The target is a resolvase HTH domain-containing protein.

Target sequence: MTDSKKLNEIISESGITITAIASKLGITREGLYKKLNNETEFKASEIIAMQGILHLTNEVRDEIFFAEKVE

Starting minibinder sequence: MQSKEELKEDLRELRRAVQRAEIATRQFIEAVEDFVEGRLKHLSKEEQLAIIKQSFIDIHNFKSRAIETTKRILQ

In silico complex, binder last:
């Protein structure tokens, strides 16, 4: 569902902390970790915010949040 | 006429587009539910509507990609 490896790499390269991202999304740090581990899905509002926070192109956004499931 | 390799790539692209449309559809329904249930009230009305609009645009874009890919396969 979410390409967690690619998302984590982008977050790490950004220098923005997990705590800061969670605050900007209006969720707990634990809630964000669950989403990063594909335990829960990112909501549409969270994807829009993440795209703005990380300055993602539409293509990269799609690759991350609309990732294919392996058959 | 497409080669066997081109058809395999088009089938992968079709599967990807359909799967993305499924995800976008769930997100659209959830965004509308969140709006109706007041879970977006911390955002301005404009922001709330933009979330729903973007989710619908995503559905349209992924479905359009699937249609385009299907047309190539059926040539």
């Amino acid at each position: 569902m979410t390409d967690s490896k690619k998302l984590n790499e982008i977050i790490s390269e950004s220098g923005i902390t997990i705590t800061a991202i969670a605050s900007k999304l209006g969720i707990t740090r634990e809630g964000l970790y669950k989403k990063l581990n594909n335990e829960t899905e990112f909501k549409a509002s969270e994807i829009i915010a993440m795209q703005g926070i990380l300055h993602l192109t539409n293509e990269v956004r799609d690759e991350i949040f609309f990732a294919e499931k392996v058959e | 006429m497409q080669s066997k390799e081109e058809l395999k790539e088009d089938l992968r692209e079709l599967r990807r587009a359909v799967q993305r449309a499924e995800i976008a559809t769930r997100q659209f329904i959830e965004a509308v539910e969140d709006f109706v249930e007041g879970r977006l009230k911390h955002l301005s009305k404009e922001e709330q509507l933009a979330i729903i609009k973007q989710s619908f645009i995503d559905i349209h874009n992924f479905k359009s990609r699937a249609i385009e890919t299907t047309k190539r396969i059926l040539q």

All structures and changes in binding described here come from a computational model that judges predicted interfaces, and none is measured.

Problem 1. The starting sequence is the first template, the best design so far. What does p.Ala66Val do in the binder's second helix?

Solution. The mutation is predicted to be tolerated, ranking about level with the template. Neither alanine nor valine makes a steady contact with the target here, which probably explains the indifference. The template stays unchanged.

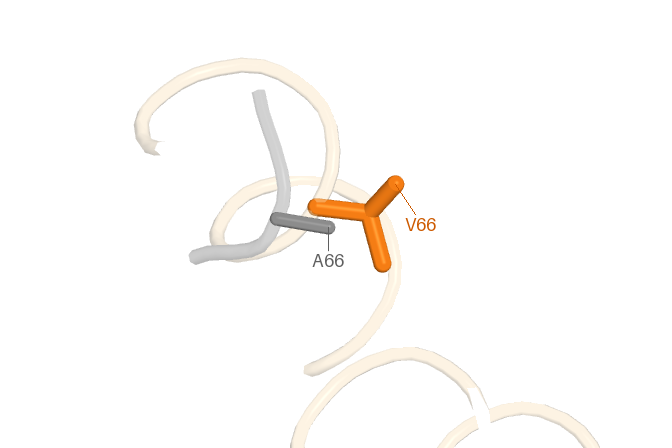
The site of p.Ala66Val, with the old side chain gray and the new one orange; target residues, blue in close-ups, are too distant to appear. These views use one predicted model apiece and draw its polar contacts as dashes; the description keeps to bonds found in a majority of the models.

Problem 2. How does p.Arg20Lys + p.Ala24Leu, in the first helix, compare with the template?

Solution. It ranks far lower and is dropped. In the template, binder Arg20 rests against target Asp62 and Phe66 and hydrogen-bonds to the Phe66 backbone, while binder Ala24 just grazes that residue. The variant cannot be placed reliably. Lysine may fail to reproduce arginine's contacts, or leucine may crowd the site, but the two effects cannot be separated.

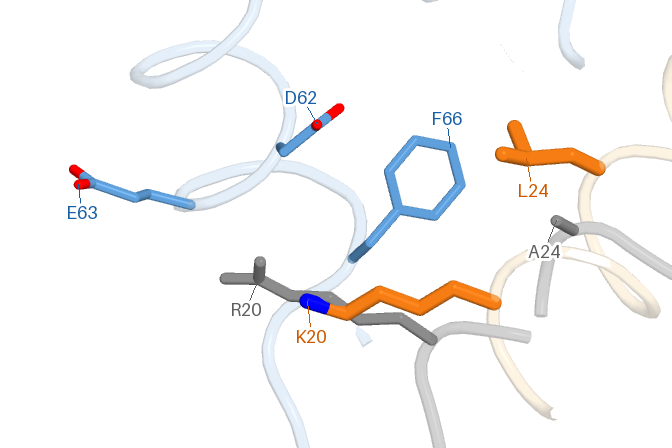
The mutations p.Arg20Lys + p.Ala24Leu beside target Asp62, Glu63 and Phe66.

Problem 3. What follows from p.Phe62Asn in the second helix?

Solution. This is predicted to be severely damaging, so the template stands. Binder Phe62 lies against target Asp62 and Phe66, and with asparagine the model finds no dependable binding arrangement. A small polar amide probably cannot replace the broad nonpolar face of the ring.

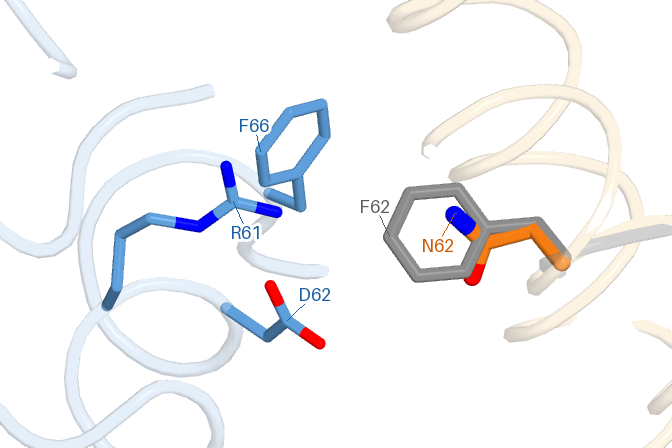
The p.Phe62Asn variant overlaid on the template's pose, with target Arg61, Asp62 and Phe66.

Problem 4. Where does p.Lys4Asn + p.Arg26Lys, both in the first helix, rank?

Solution. It ranks about the same and is not carried forward. Binder position 4 has no lasting target contact with either residue. Binder Arg26 forms a salt bridge with target Glu41 that lysine does not maintain, suggesting that this bridge contributes little.

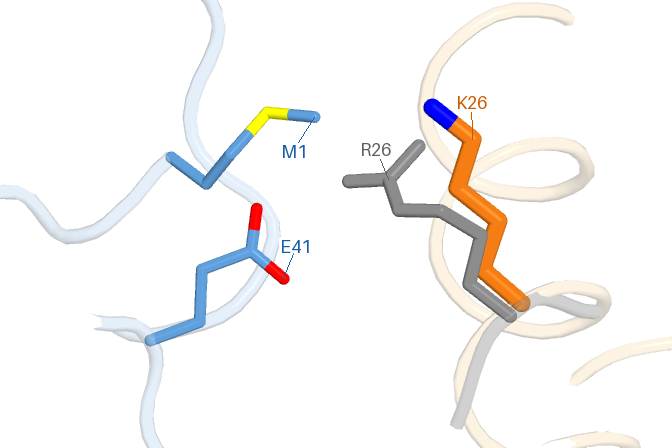
A view of p.Arg26Lys with target Met1 and Glu41.

Problem 5. What is the effect of p.Arg15Lys in the first helix?

Solution. The predicted effect is neutral, and the template is retained. Binder Arg15 has no steady partner on the target, and lysine only brushes target Glu71. Exchanging positive side chains at the fringe of the interface appears to matter little.

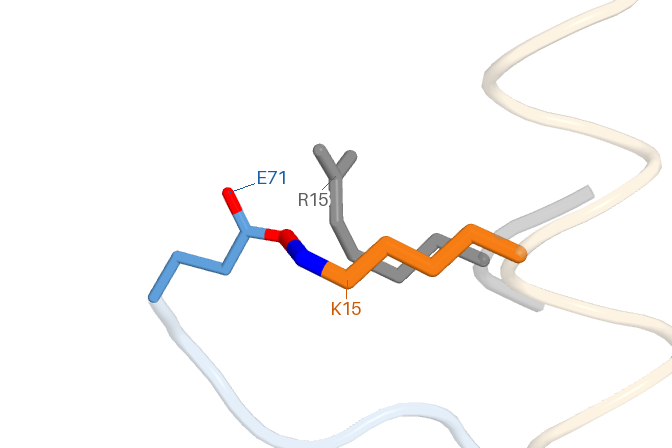
The mutation p.Arg15Lys near target Glu71.

Problem 6. How does the design with p.Gln27Thr, further along the first helix, fare?

Solution. It ranks far below the template and is set aside. Binder Gln27 leans on target Phe66, whereas the threonine variant yields no trustworthy pose. Threonine is shorter and branches at its beta carbon, next to the backbone, so it may both fall short of the ring and suit the helix less well.

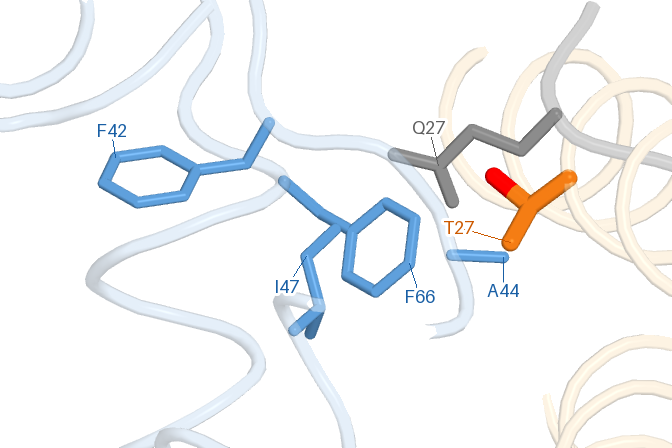
The site of p.Gln27Thr among target Phe42, Ala44, Ile47 and Phe66.

Problem 7. What happens with p.Arg16Glu + p.Ile51Arg, one mutation in each helix?

Solution. The pair is predicted to be damaging and is not kept. Binder Arg16 makes a salt bridge with target Glu68, and binder Ile51 sits against target Ala44, Ser45 and Ile48. The variant's placement is uncertain. Glutamate could repel target Glu68, and arginine would bring charge to a largely nonpolar patch, so either or both may be responsible.

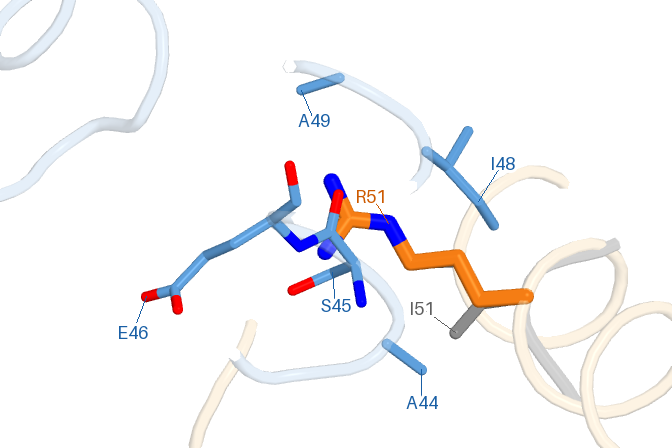
The mutation p.Ile51Arg, superimposed on the template's pose, with target Ala44, Ser45 and Ile48.

Problem 8. What does p.Ile23Lys do in the first helix?

Solution. It is predicted to be advantageous, and this design becomes the template. Binder Ile23 touches target Phe66; lysine preserves that contact and adds a hydrogen bond to the backbone of target Phe65. Binder Gln27 also gains a hydrogen bond to the backbone of target Phe42. Lysine plausibly suits the site because its hydrocarbon stem can lie along the ring while its amino group reaches a backbone carbonyl.

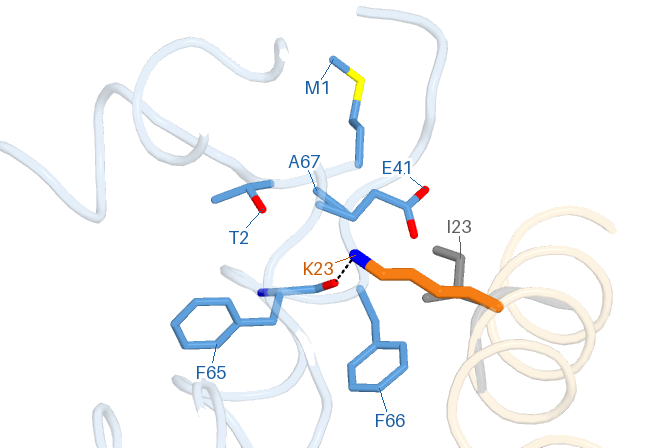
A close-up of p.Ile23Lys with target Glu41, Phe65 and Phe66.

Problem 9. How does p.Phe62Trp, in the second helix, compare with this template?

Solution. It ranks much lower, and phenylalanine stays. The contacts of binder Phe62 with target Asp62 and Phe66 give way to a complex that cannot be modelled with confidence. Being aromatic is evidently insufficient, perhaps because the larger indole does not fit.

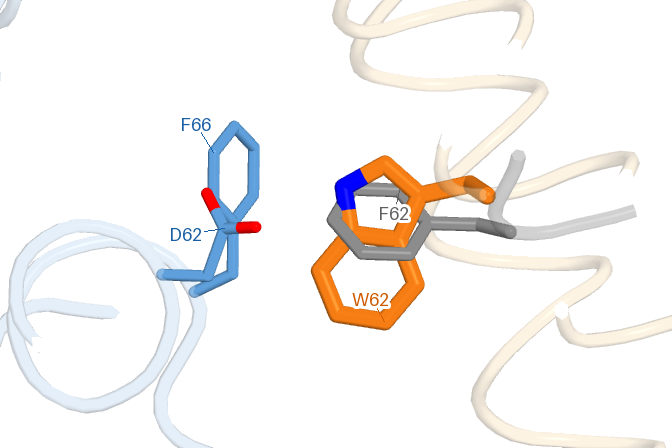
The mutation p.Phe62Trp beside target Asp62 and Phe66.

Problem 10. What about p.Phe62Ile at the same position?

Solution. Isoleucine is predicted to be highly damaging and is discarded. Once more, no reliable pose replaces the one in which binder Phe62 meets target Asp62 and Phe66. With polar, larger aromatic and branched aliphatic replacements all ranking far lower, the site seems to need phenylalanine's particular size and flat shape.

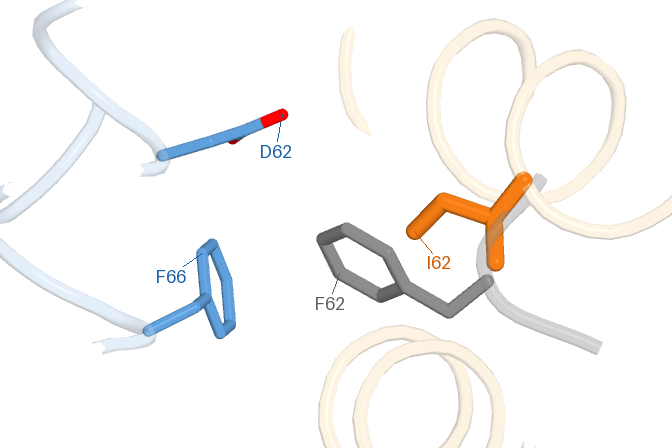
A view of p.Phe62Ile with target Asp62 and Phe66.

Problem 11. Where does p.Arg12Lys + p.Lys23Ile, in the first helix, rank?

Solution. It ranks lower, leaving the template in place. Binder position 12 only skims target Glu68 with either residue. Binder Ile23 still touches target Phe66 but cannot hydrogen-bond to the target Phe65 backbone, and the salt bridge from binder Arg16 to target Glu68 also disappears. The reversal at position 23 is the likelier cause, since lysine outranks isoleucine there when tested alone.

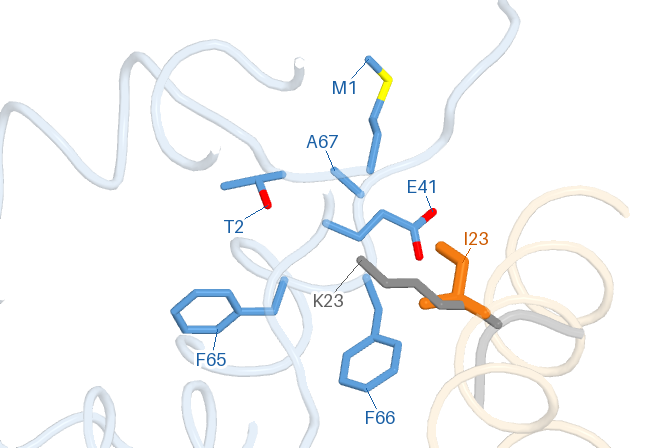
The site of p.Lys23Ile with target Glu41, Phe65 and Phe66.

Problem 12. What results from p.Ile51Val + p.Asp58Met in the second helix?

Solution. The design ranks higher, and both mutations enter the template. Binder Val51 keeps isoleucine's contacts with target Ser45 and Ile48 but lets go of Ala44. At binder position 58, a salt bridge to target Arg61 is exchanged for methionine packing against target Arg61 and Phe66. A flexible nonpolar chain may cover this surface better, although neither mutation can be credited alone.

Elsewhere, binder Ala24 settles against target Phe66, and binder His42 meets target Gly26 and hydrogen-bonds to the target Leu25 backbone. Binder Arg20, Arg26 and Gln27 lose their respective contacts with target Asp62, Glu41 and Phe66.

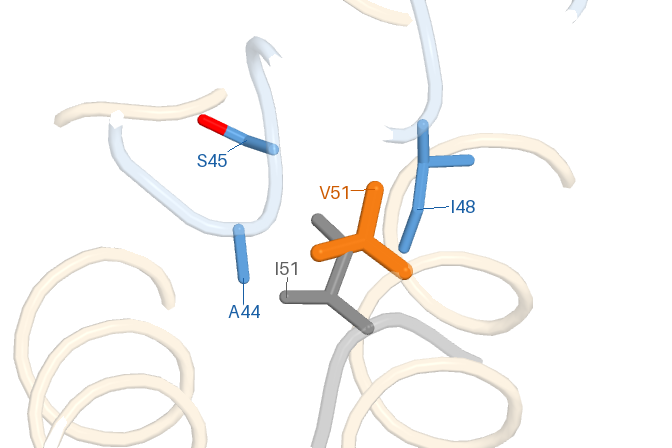
The mutation p.Ile51Val beside target Ala44, Ser45 and Ile48.

Problem 13. How does p.Val51Leu fare in the second helix?

Solution. The prediction is that it is strongly damaging, so valine remains. Binder Val51 contacts target Ser45 and Ile48, whereas leucine retains only Ile48, and binder Glu30 parts from target Lys43. Leucine branches further from the backbone than valine or isoleucine and may sit awkwardly on this patch despite being similarly hydrophobic.

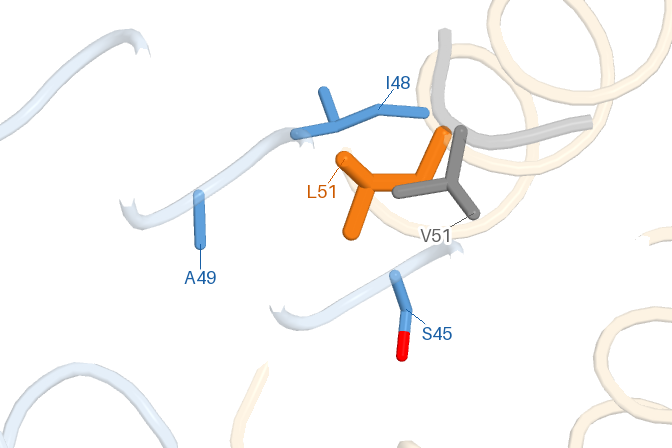
A close-up of p.Val51Leu with target Ser45, Ile48 and Ala49.

Problem 14. What is the effect of p.Met58Glu in the same helix?

Solution. This design ranks far lower and is not adopted. Methionine's packing against target Arg61 and Phe66 is replaced by a salt bridge to Arg61, which puts the new negative charge near target Asp62. Binder Ala24 also loses target Phe66, although binder Arg26 and Val51 regain target Glu41 and Ala44, respectively. Repulsion and lost nonpolar contact probably outweigh these gains.

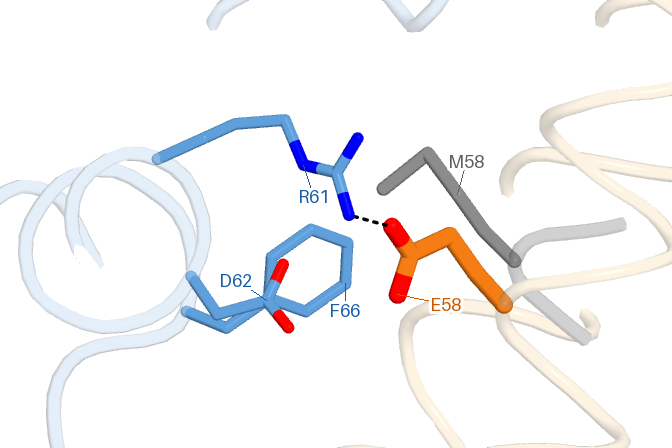
The site of p.Met58Glu among target Arg61, Asp62 and Phe66.

Problem 15. What follows from p.Gln27Leu in the first helix?

Solution. Leucine is predicted to be advantageous and joins the template. Binder position 27 gives up its hydrogen bond to the target Phe42 backbone and instead presses against target Phe66. Binder Lys23 now lies against target Glu41, and both it and binder Arg26 form salt bridges with that residue. Nonpolar contact with the ring, perhaps helped by these neighbors, seems worth more than the hydrogen bond.

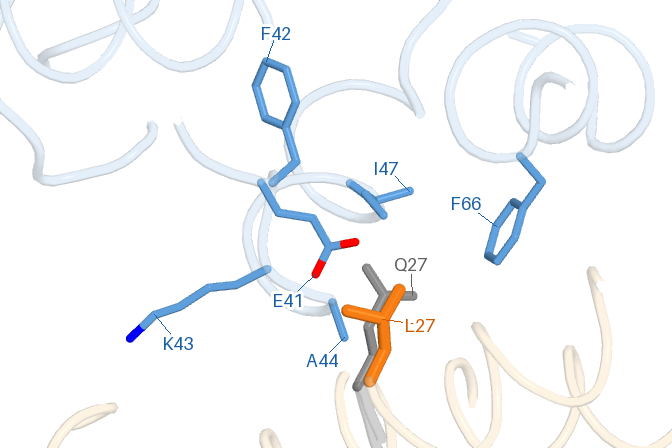
A view of p.Gln27Leu with target Glu41, Phe42, Ala44 and Phe66.

Problem 16. Where does p.Leu27Val, at the same site, rank?

Solution. It falls far below the template, which keeps leucine. Valine touches target Ala44 instead of Phe66, and binder Lys23 loses its packing and salt bridge with target Glu41. Together with the threonine result, this suggests that short, beta-branched side chains lack the reach that leucine and glutamine have here.

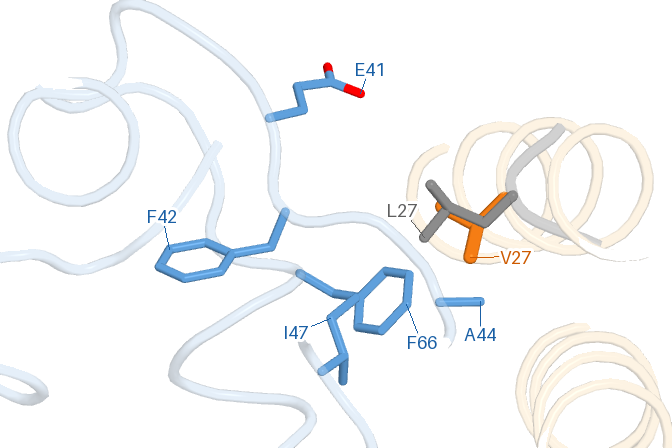
The mutation p.Leu27Val near target Glu41, Ala44 and Phe66.

Problem 17. What does p.Gln54Phe do in the second helix?

Solution. It is predicted to be very damaging and is left out. Binder Gln54 rests on target Ile48, while phenylalanine spreads across target Ala44, Ile47, Ile48 and Arg61, and binder Leu27 picks up target Lys43. However, binder Lys23 separates from target Glu41, and binder Ala24 from target Phe66. The bulky ring may disturb the seating of the first helix, though the contacts alone do not explain so large a drop.

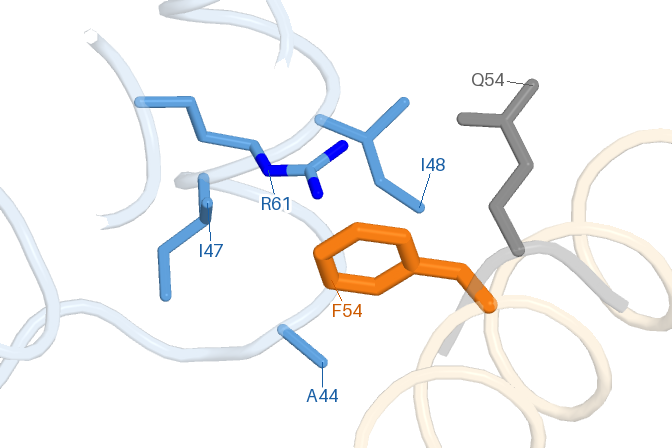
A close-up of p.Gln54Phe with target Ala44, Ile47, Ile48 and Arg61.

The best design overall carries p.Ile23Lys + p.Gln27Leu + p.Ile51Val + p.Asp58Met. It ranks far higher than the start, and its interface is predicted with confidence.

Final sequence: MQSKEELKEDLRELRRAVQRAEKATRLFIEAVEDFVEGRLKHLSKEEQLAVIKQSFIMIHNFKSRAIETTKRILQ

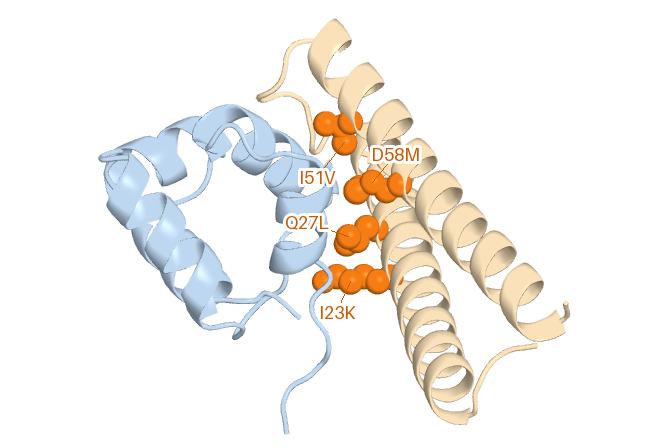
The whole final complex, with the target pale blue, the binder pale orange and the side chains that differ from the start as orange spheres.

The predictions favor a binder that surrounds target Phe66, using Arg20, Lys23, Ala24 and Leu27 from its first helix and Met58 and Phe62 from its second. Binder position 62 prefers phenylalanine to every replacement tried, position 27 a nonpolar chain with leucine's reach, and position 58 methionine over glutamate. Long, positive side chains at binder positions 20 and 23 combine packing with hydrogen bonds to the target backbone.

On the patch formed by target Ala44, Ser45 and Ile48, the favored binder residues are a compact, beta-branched Val51 and an unchanged Gln54. Binder Arg16, Arg26 and Asp34 add salt bridges to target Glu68, Glu41 and Lys43, respectively, although the Arg26 bridge appears dispensable. Binder Arg39, in the loop, sits near the like charge of target Lys43, with untested consequences.

The predictions disfavor short, beta-branched residues at binder position 27, leucine at 51, phenylalanine at 54 and glutamate at 58, close to target Asp62. Added contacts or salt bridges do not by themselves raise a design's rank, and the model appears to reward side chains whose shape preserves the fit around target Phe66.